Mutating a minibinder against a CULT domain

The starting design is a 65-residue helical minibinder that lays its second helix across a CULT domain-containing protein from unclassified Gammaproteobacteria. Nothing here is measured in a lab: structures and outcomes alike are computed predictions.

Target sequence: MDTVIPCYWFDTTGNPDAVAKVREHEADIDRGKKIRCRSCEHIVTDDGQRIAVDNSHSHHKTNPNGVEYHFQCFGQAPGCDAYGVATAEHTWFTGYRWQIAVCNSCGEHLGWYFRGEASFYGLITARLIQDAERPG

Starting binder: MDEELKKLIKELMEEVKDDEKERRELQALLIILDSIIVSPETEQEVKEIIEEIKRRYRKKKKKKQ

Predicted starting complex, target first:
């Protein structure tokens, strides 16, 4: 069984012990910032869902038509739904089939759901709001 | 190329425009067809999904009566 390990749950100082103690306190409150669809501001996931796949949280990949995507990986994205045929054709992650992932509120194409041994979402950073904590 | 298939999807999207989830299924198929050149096996899967969408949508319309 291969595991996908969160790569960003250290605090800003890089001290794992301090992160562990802070996480216990904050686990009862809020574990991270919300990540929203840029088109409609619907919450699609949060910082607690960030993971690394192939040893990187962020990826730059190009599809067969030459379109380049910068996306980040998330374990779960409750505000997204996956649609369309699941296919392995031209997958960026060997062993995974992919489906189109959209905002489940407005339908914006946000990325892909990669189905495999440890399924995950790849979400296109340009289509997300990650630094705004404003009310929707 | 899958131009005939894309045309069928677009026509069905107009038929099901009042059903958000079916419209999103069809939109996703268009995105897939615009993203890659699909194998004949995947093309057949897309056609089967289109037929299932037609069946689901028309069943829903009958149930609303």
């Amino acid at each position: 069984m291969d595991t996908v390990i969160p790569c960003y749950w250290f605090d800003t100082t890089g001290n794992p012990d301090a992160v562990a103690k802070v996480r216990e306190h904050e686990a009862d409150i809020d574990r991270g910032k919300k990540i929203r669809c840029r088109s409609c501001e619907h919450i699609v996931t949060d910082d607690g869902q960030r993971i690394a796949v192939d040893n990187s949280h962020s990826h730059h990949k190009t599809n067969p038509n030459g379109v380049e995507y910068h996306f980040q990986c998330f374990g779960q994205a409750p505000g997204c739904d996956a649609y369309g045929v699941a296919t392995a054709e031209h997958t960026w992650f060997t062993g995974y089939r992919w489906q189109i992932a959209v905002c489940n509120s407005c339908g914006e194409h946000l990325g892909w759901y990669f189905r495999g041994e440890a399924s995950f979402y790849g979400l296109i950073t340009a289509r997300l709001i990650q630094d705004a904590e404003r009310p929707g | 190329m899958d131009e005939e298939l894309k045309k069928l999807i677009k026509e069905l999207m107009e038929e099901v425009k009042d059903d958000e989830k079916e419209r999103r299924e069809l939109q996703a198929l268009l995105i897939i067809l615009d993203s890659i050149i699909v194998s004949p096996e995947t093309e057949q899967e897309v056609k089967e999904i289109i037929e299932e969408i037609k069946r689901r949508y028309r069943k829903k319309k009958k149930k609303k009566q």

Along that helix, binder Ala28, Ile31 and Ile32 cover a largely nonpolar patch formed by target Tyr83, Val85, Trp98, Ile100 and His109. The following loop reaches target Pro64, Glu89 and His90, and the third helix leans on target Val85. Each mutant is compared with the baseline, the best design so far, which at first is the starting design.

1. Binder Arg24, in the second helix, rests on target Tyr83 and hydrogen-bonds to the backbone of Asn104 and Ser105. Ser35 grazes target Asn63 to Asn65, and loop residue Ile36 contacts target Pro64, His90 and Trp98. Is Arg24His with Ser35Glu and Ile36Tyr likely to gain or lose affinity? It is predicted to lose a great deal. His24 gives up the arginine's hydrogen bonds, while Glu35 forms new ones to target Asn63, Asn65 and Tyr69, and Tyr36 to target Trp112. Binder Ile32 slips off target Gly84 and Trp98, so the new bonds may come at the cost of central packing. No single mutation can be blamed.

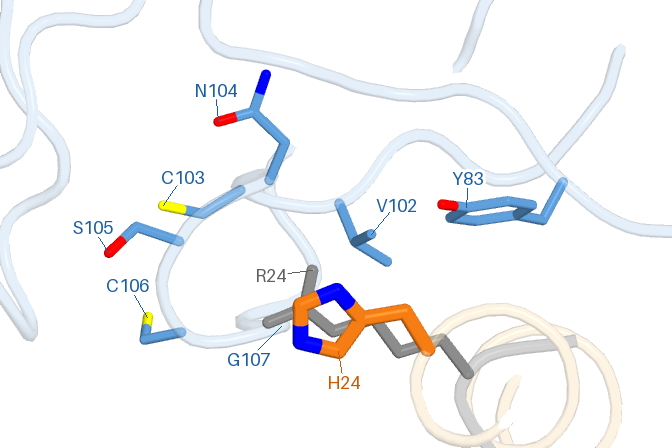
Arg24His near target Tyr83 and Val102 to Gly107, with the old side chain gray, the new one orange and target residues blue. In every panel, a dashed line is a polar contact in that particular model; only those that persist from model to model count as bonds in the text.

2. Binder Glu25, in the second helix, lies against target Tyr83 and hydrogen-bonds to the Gly84 backbone. What binding is expected of Glu25Gln? It is likely comparable to the baseline, which stays. Glutamine keeps both interactions, suggesting that the negative charge is dispensable.

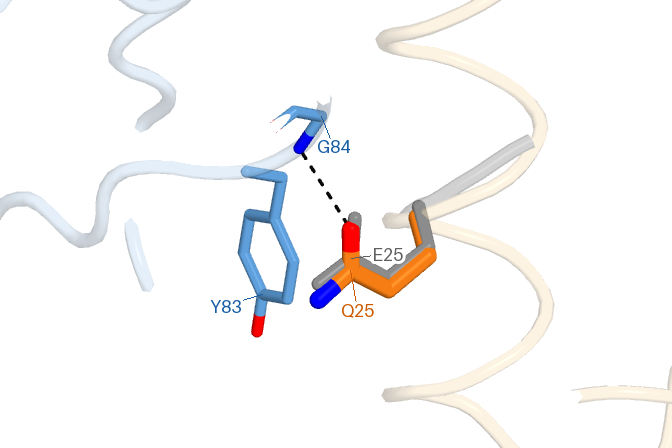
Glu25Gln beside target Tyr83 and Gly84.

3. Binder Ala28 sits against target Tyr83 and Ile100, while Ser35 and Ile36 flank target Pro64. What do Ala28Tyr, Ser35Trp and Ile36Phe together do to target engagement? It is predicted to be far weaker. The mutant cannot be placed reliably, so its contacts are unknown. The added rings may overcrowd the interface, particularly where the small alanine lets the helix lie close.

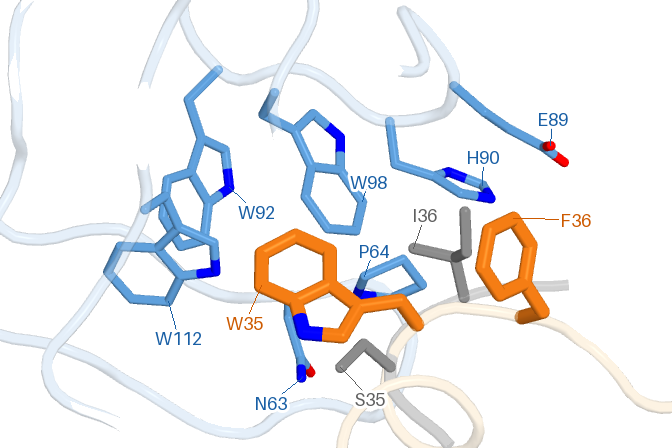
Ser35Trp and Ile36Phe near target Asn63, Pro64, His90, Trp92 and Trp98.

4. Binder Val38, in the loop, only brushes target Glu89. Does Val38Phe leave binding unchanged? No, predicted binding falls sharply. Phe38 gains no real contact, and binder Ile32 loses touch with target Gly84. That hardly explains so large a drop, though the ring may disturb the loop's shape.

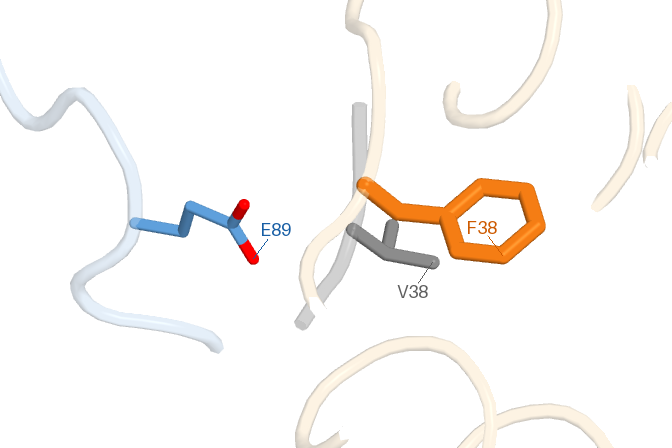
Val38Phe beside target Glu89.

5. Binder Arg24 and Glu25 contact target Tyr83 and hydrogen-bond to the target backbone, while Gln27, in the same helix, skims target Gly107. Should Arg24Gln with Glu25Met and Gln27Tyr gain or lose affinity? A large loss is predicted, and no dependable binding arrangement emerges. Methionine cannot make the glutamate's hydrogen bond and glutamine has less reach than arginine, so this end of the helix may lose its hold. The tyrosine's bulk could also contribute.

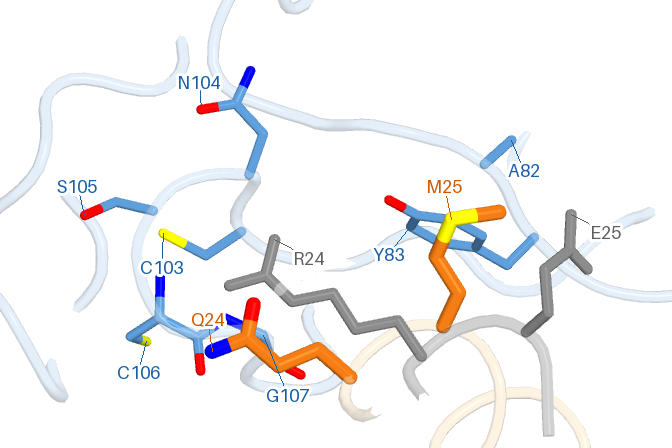
Arg24Gln and Glu25Met, overlaid on the baseline's pose, near target Tyr83 and Cys103 to Gly107.

6. Binder Lys21, early in the second helix, makes only glancing contact with target Tyr83. How should Lys21Glu compare with the baseline? Predicted binding is about the same, and the mutation is not kept. Glu21 lies against target Tyr83 and hydrogen-bonds to it, but a bond at the rim may be worth little more than the bonds to water it replaces.

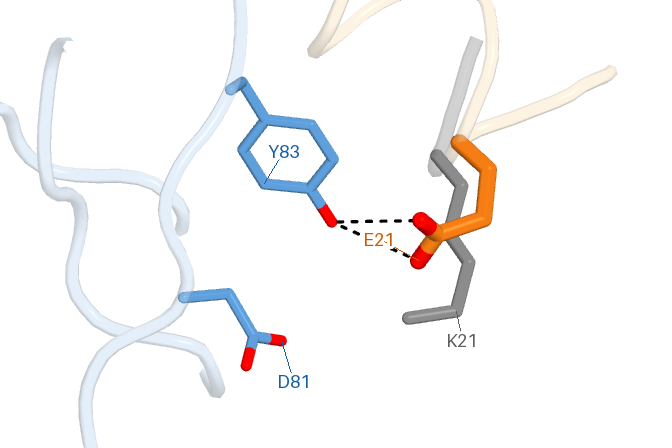
Lys21Glu near target Asp81 and Tyr83.

7. Binder Arg24 bonds to the target loop at Asn104 and Ser105, Ile32 nestles among target Gly84, Val85, Trp98 and Ile100, and Asp34 makes a backbone hydrogen bond to target Asn65. What follows for engagement from Arg24Pro, Ile32Pro and Asp34Glu? It is probably much weaker, with no trustworthy model of the complex. Proline lacks the backbone NH that a helix relies on, so two of them plausibly distort the main binding helix.

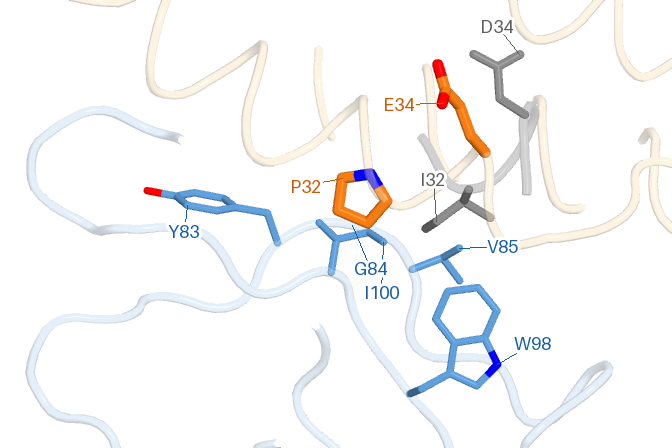
Ile32Pro and Asp34Glu, overlaid on the baseline's pose, with target Tyr83 to Val85, Trp98 and Ile100.

8. Binder Ile32 occupies the central patch, Ile36 touches target Pro64, His90 and Trp98, and Thr42, in the third helix, hydrogen-bonds to target Glu89. Do Ile32Gln, Ile36Tyr and Thr42Val leave binding unchanged? No, predicted binding goes up, and this mutant becomes the baseline. Gln32 keeps the isoleucine's contacts and adds a hydrogen bond to the target Val85 backbone. Tyr36 keeps its predecessor's contacts and bonds to target Glu89, while Val42 settles against target Val85. Binder Ser35 gains a backbone bond to target Asn65, although Arg24 leaves target Tyr83 and Glu25 loses its bond to target Gly84. Adding polar bonds while preserving packing may explain the gain, but the credit belongs to the whole set.

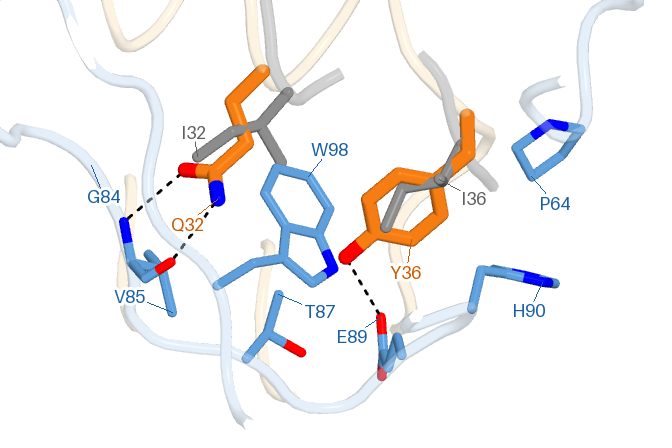
Ile36Tyr and Ile32Gln among target Pro64, Gly84, Val85, Glu89, His90 and Trp98.

9. Binder Ile31 lies against target Ile100 and His109, loop residue Ser39 hydrogen-bonds to target Glu89, and Val42 contacts target Val85. Is a gain or loss of affinity likelier for Ile31Leu with Ser39Thr and Val42Ala? A large loss is predicted. Leu31 and Thr39 keep their partners, but Ala42 no longer reaches target Val85. The bonds from binder Tyr36 to target Glu89 and from binder Ser35 to target Asn65 vanish, though the contacts that Arg24 and Glu25 had lost return. Even conservative changes may together shift how the binder sits.

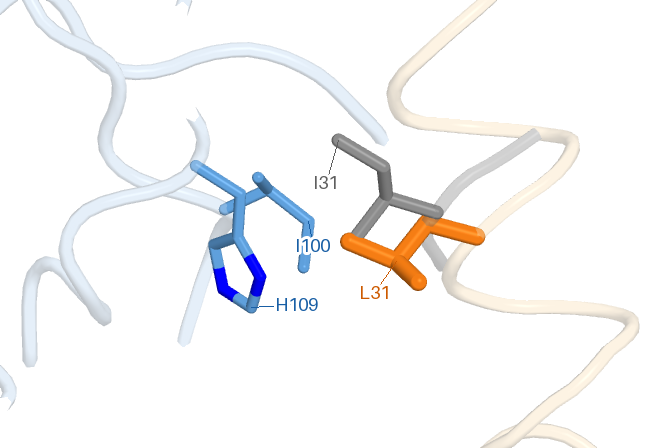
Ile31Leu beside target Ile100 and His109.

10. Binder Ile49, in the third helix, rests against target Val85. What is the expected outcome of Ile49Gln? It is likely comparable to the baseline, which stays. Gln49 only skirts target Gly84 and Val85, binder Gln32 loses contact with target Gly84 and Ile100, and binder Arg24 regains target Tyr83. The nonpolar contact at position 49 appears to contribute little.

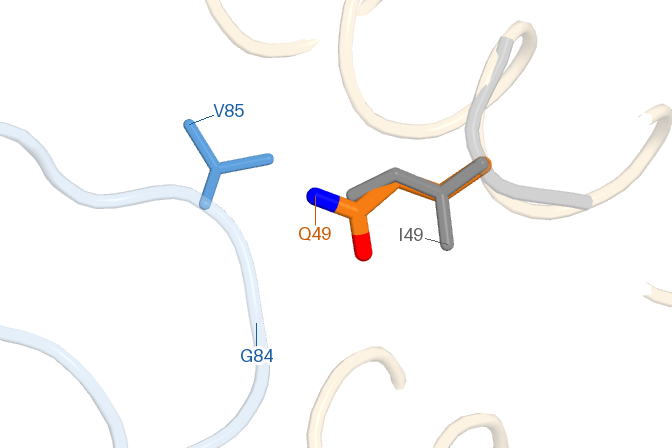
Ile49Gln near target Gly84 and Val85.

11. Binder Lys21 grazes target Tyr83, Tyr36 spans target Pro64, His90 and Trp98 while bonding to Glu89, and Val42 touches target Val85. How do Lys21Tyr, Tyr36Thr and Val42His affect engagement? There is probably no change, and the baseline stands. Thr36 retains only target Pro64 and Trp98, and binder Gln32 loses some packing. Meanwhile Tyr21 meets target Tyr83, His42 meets target Thr87, and binder Glu25 regains its bond to target Gly84. Gains may offset losses, so Tyr36 is not indispensable in every setting.

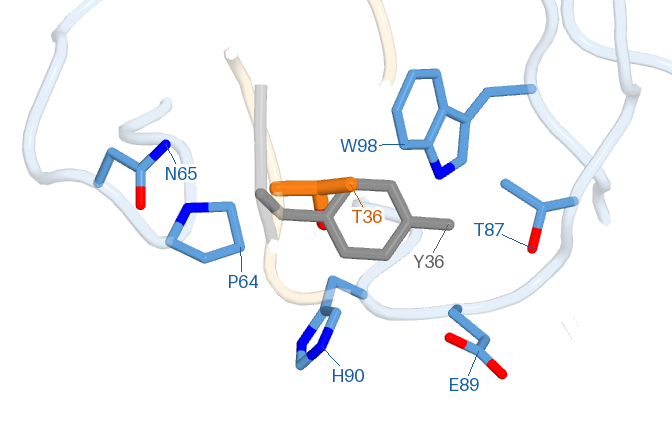
Tyr36Thr among target Pro64, Glu89, His90 and Trp98.

12. Binder Val38 still only brushes target Glu89, now in a loop that carries Tyr36. Does Val38Phe leave binding unchanged on this baseline? No, predicted binding goes down. The ring makes only marginal contact with target Thr87 and Glu89, and binder Tyr36 loses its bond to that glutamate. With losses in both backgrounds, a bulky residue here seems to unsettle the loop while offering the target little.

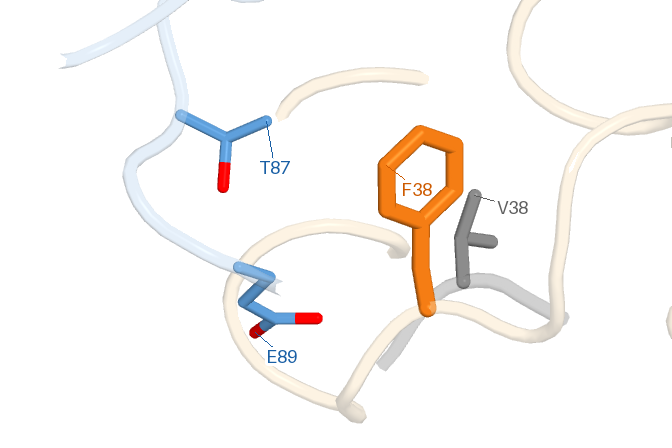
Val38Phe near target Thr87 and Glu89.

13. Binder Asp34, near the end of the second helix, hydrogen-bonds to target Asn65 through its backbone. Would Asp34Ala gain or lose affinity? It is predicted to lose heavily, and the mutant finds no convincing placement. The contacts do not explain this, since alanine offers the same backbone. The acidic side chain may instead support the binder's local structure or contribute longer-range electrostatics.

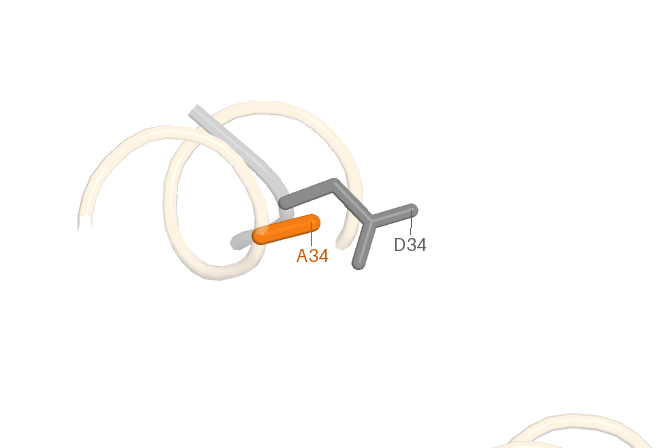
Asp34Ala, with no target residue close enough to draw.

14. In this baseline, binder Glu25 lies against target Tyr83 without bonding to Gly84. What should be expected of Glu25Leu? Binding is likely comparable, and glutamate stays. Leu25 keeps the contact, and binder Arg24 also meets target Tyr83. Since glutamate, glutamine and leucine all serve, the ring seems to need only some side-chain surface to lie against.

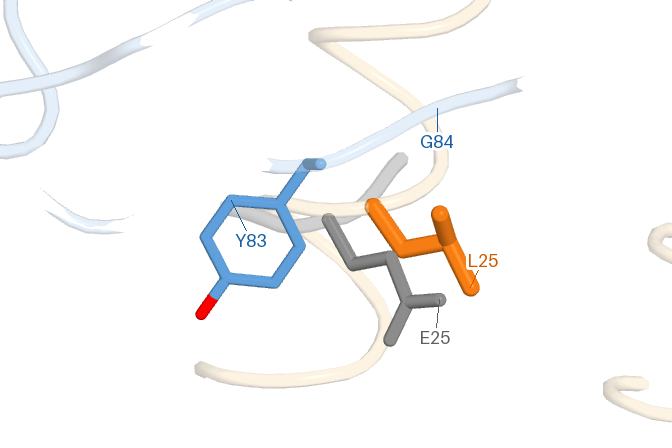
Glu25Leu beside target Tyr83 and Gly84.

15. Binder Arg24 bonds to the backbone of target Asn104 and Ser105, Gln32 to that of target Val85, and Asp34 to target Asn65. What do Arg24Gln, Gln32Tyr and Asp34Asn mean for engagement? It is predicted to be far weaker. Gln24 keeps the bond to target Asn104 but not Ser105, Tyr32 retains only target Trp98 and Ile100, and Asn34 scarcely reaches target Asn65. Binder Tyr36 also pulls away from target Glu89 and His90. An oversized ring at 32 and the lost charge at 34 are both plausible causes.

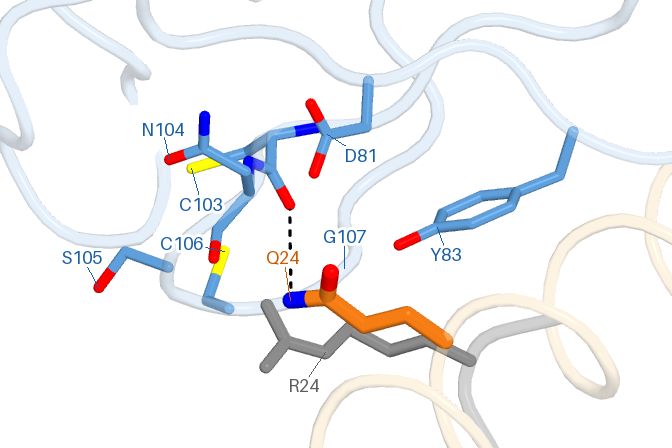
Arg24Gln near target Tyr83 and Cys103 to Gly107.

16. Binder Arg24 lies along target Ser105 and Gly107, bonding to the backbone of Asn104 and Ser105. Does Arg24His alone leave binding unchanged? No, predicted binding rises, and this mutant becomes the baseline. His24 fits against target Ser105, Cys106 and Gly107 and hydrogen-bonds to the Gly107 backbone. A compact ring may suit this loop better than a long, flexible arginine. The first mutant also carried His24, without this bond, so its poor showing probably reflects the surrounding sequence, perhaps Glu35.

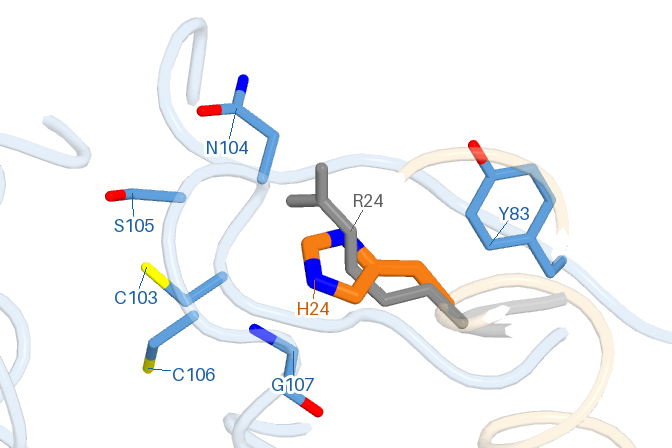
Arg24His near target Tyr83 and Cys103 to Gly107.

17. Binder Asp34 still meets target Asn65 through a backbone hydrogen bond. Is Asp34Glu likely to gain or lose affinity? Likely neither, so aspartate stays. The bond persists, and binder His24 adds contact with target Asn104. Set beside the alanine result, this suggests that the carboxylate matters more than side-chain length. It also points to the prolines as the trouble in the seventh mutant.

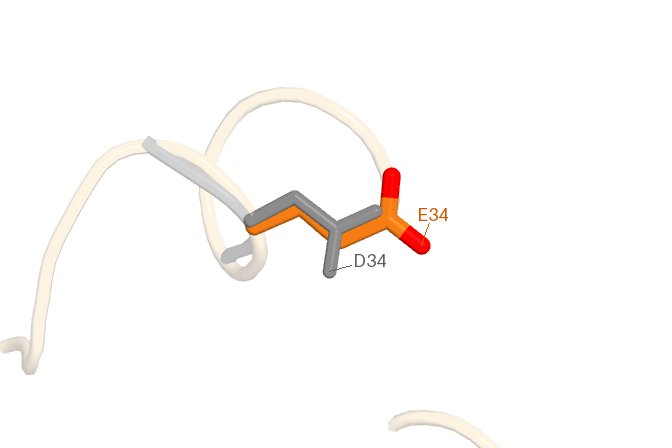
Asp34Glu, with no target residue close enough to draw.

18. Binder Glu45, in the third helix, rests against target Val85. How is Glu45Phe expected to compare with the baseline? It is likely comparable and is not kept. Phe45 touches the same valine and finds no new partner, so extra nonpolar bulk apparently adds little here.

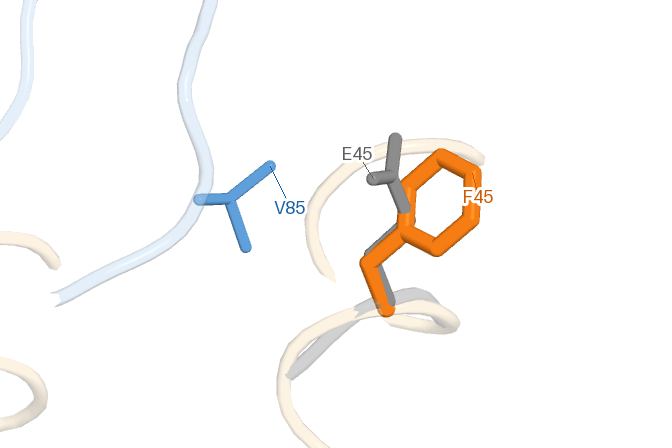
Glu45Phe beside target Val85.

The best design overall is the sixteenth mutant, which carries Arg24His, Ile32Gln, Ile36Tyr and Thr42Val. Its interface is modelled with confidence, and it is predicted to bind better than the starting design.

Final binder: MDEELKKLIKELMEEVKDDEKERHELQALLIQLDSYIVSPEVEQEVKEIIEEIKRRYRKKKKKKQ

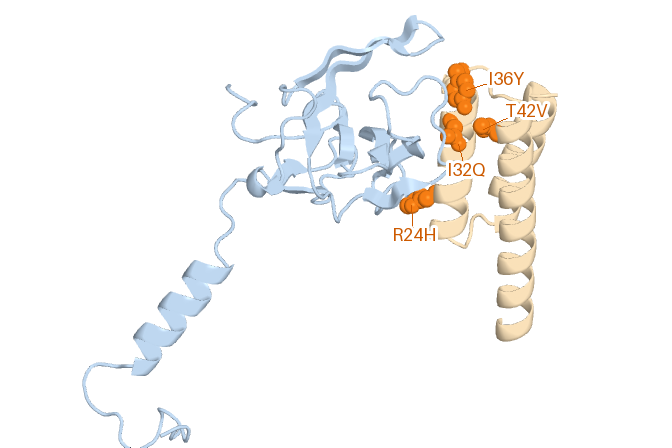
The final complex, with the target pale blue, the binder pale orange and side chains that differ from the start as orange spheres.

For this target, the predictions favor an unbroken helix lying close across Tyr83, Trp98 and Ile100. The best binder presents small Ala28 and nonpolar Ile31 there, with Gln32 both filling the patch and bonding to the target Val85 backbone. At one end, histidine at binder position 24 suits the target's Ser105 to Gly107 loop. At the other, binder Tyr36 covers target Pro64, His90 and Trp98 and joins Ser39 in bonding to target Glu89, while Val42 meets target Val85. Gln32, Tyr36 and Val42 are supported only as a group. Binder position 34 appears to need an acidic side chain, although its contact with target Asn65 is through the backbone. Positions 21, 25, 45 and 49 tolerate the substitutions tried singly, without predicted gain.

The predictions argue against phenylalanine at binder position 38 and alanine at 34. On the weaker evidence of combined mutations, they also disfavor prolines in the binding helix, large rings at 28 or 32, and glutamate or tryptophan at 35.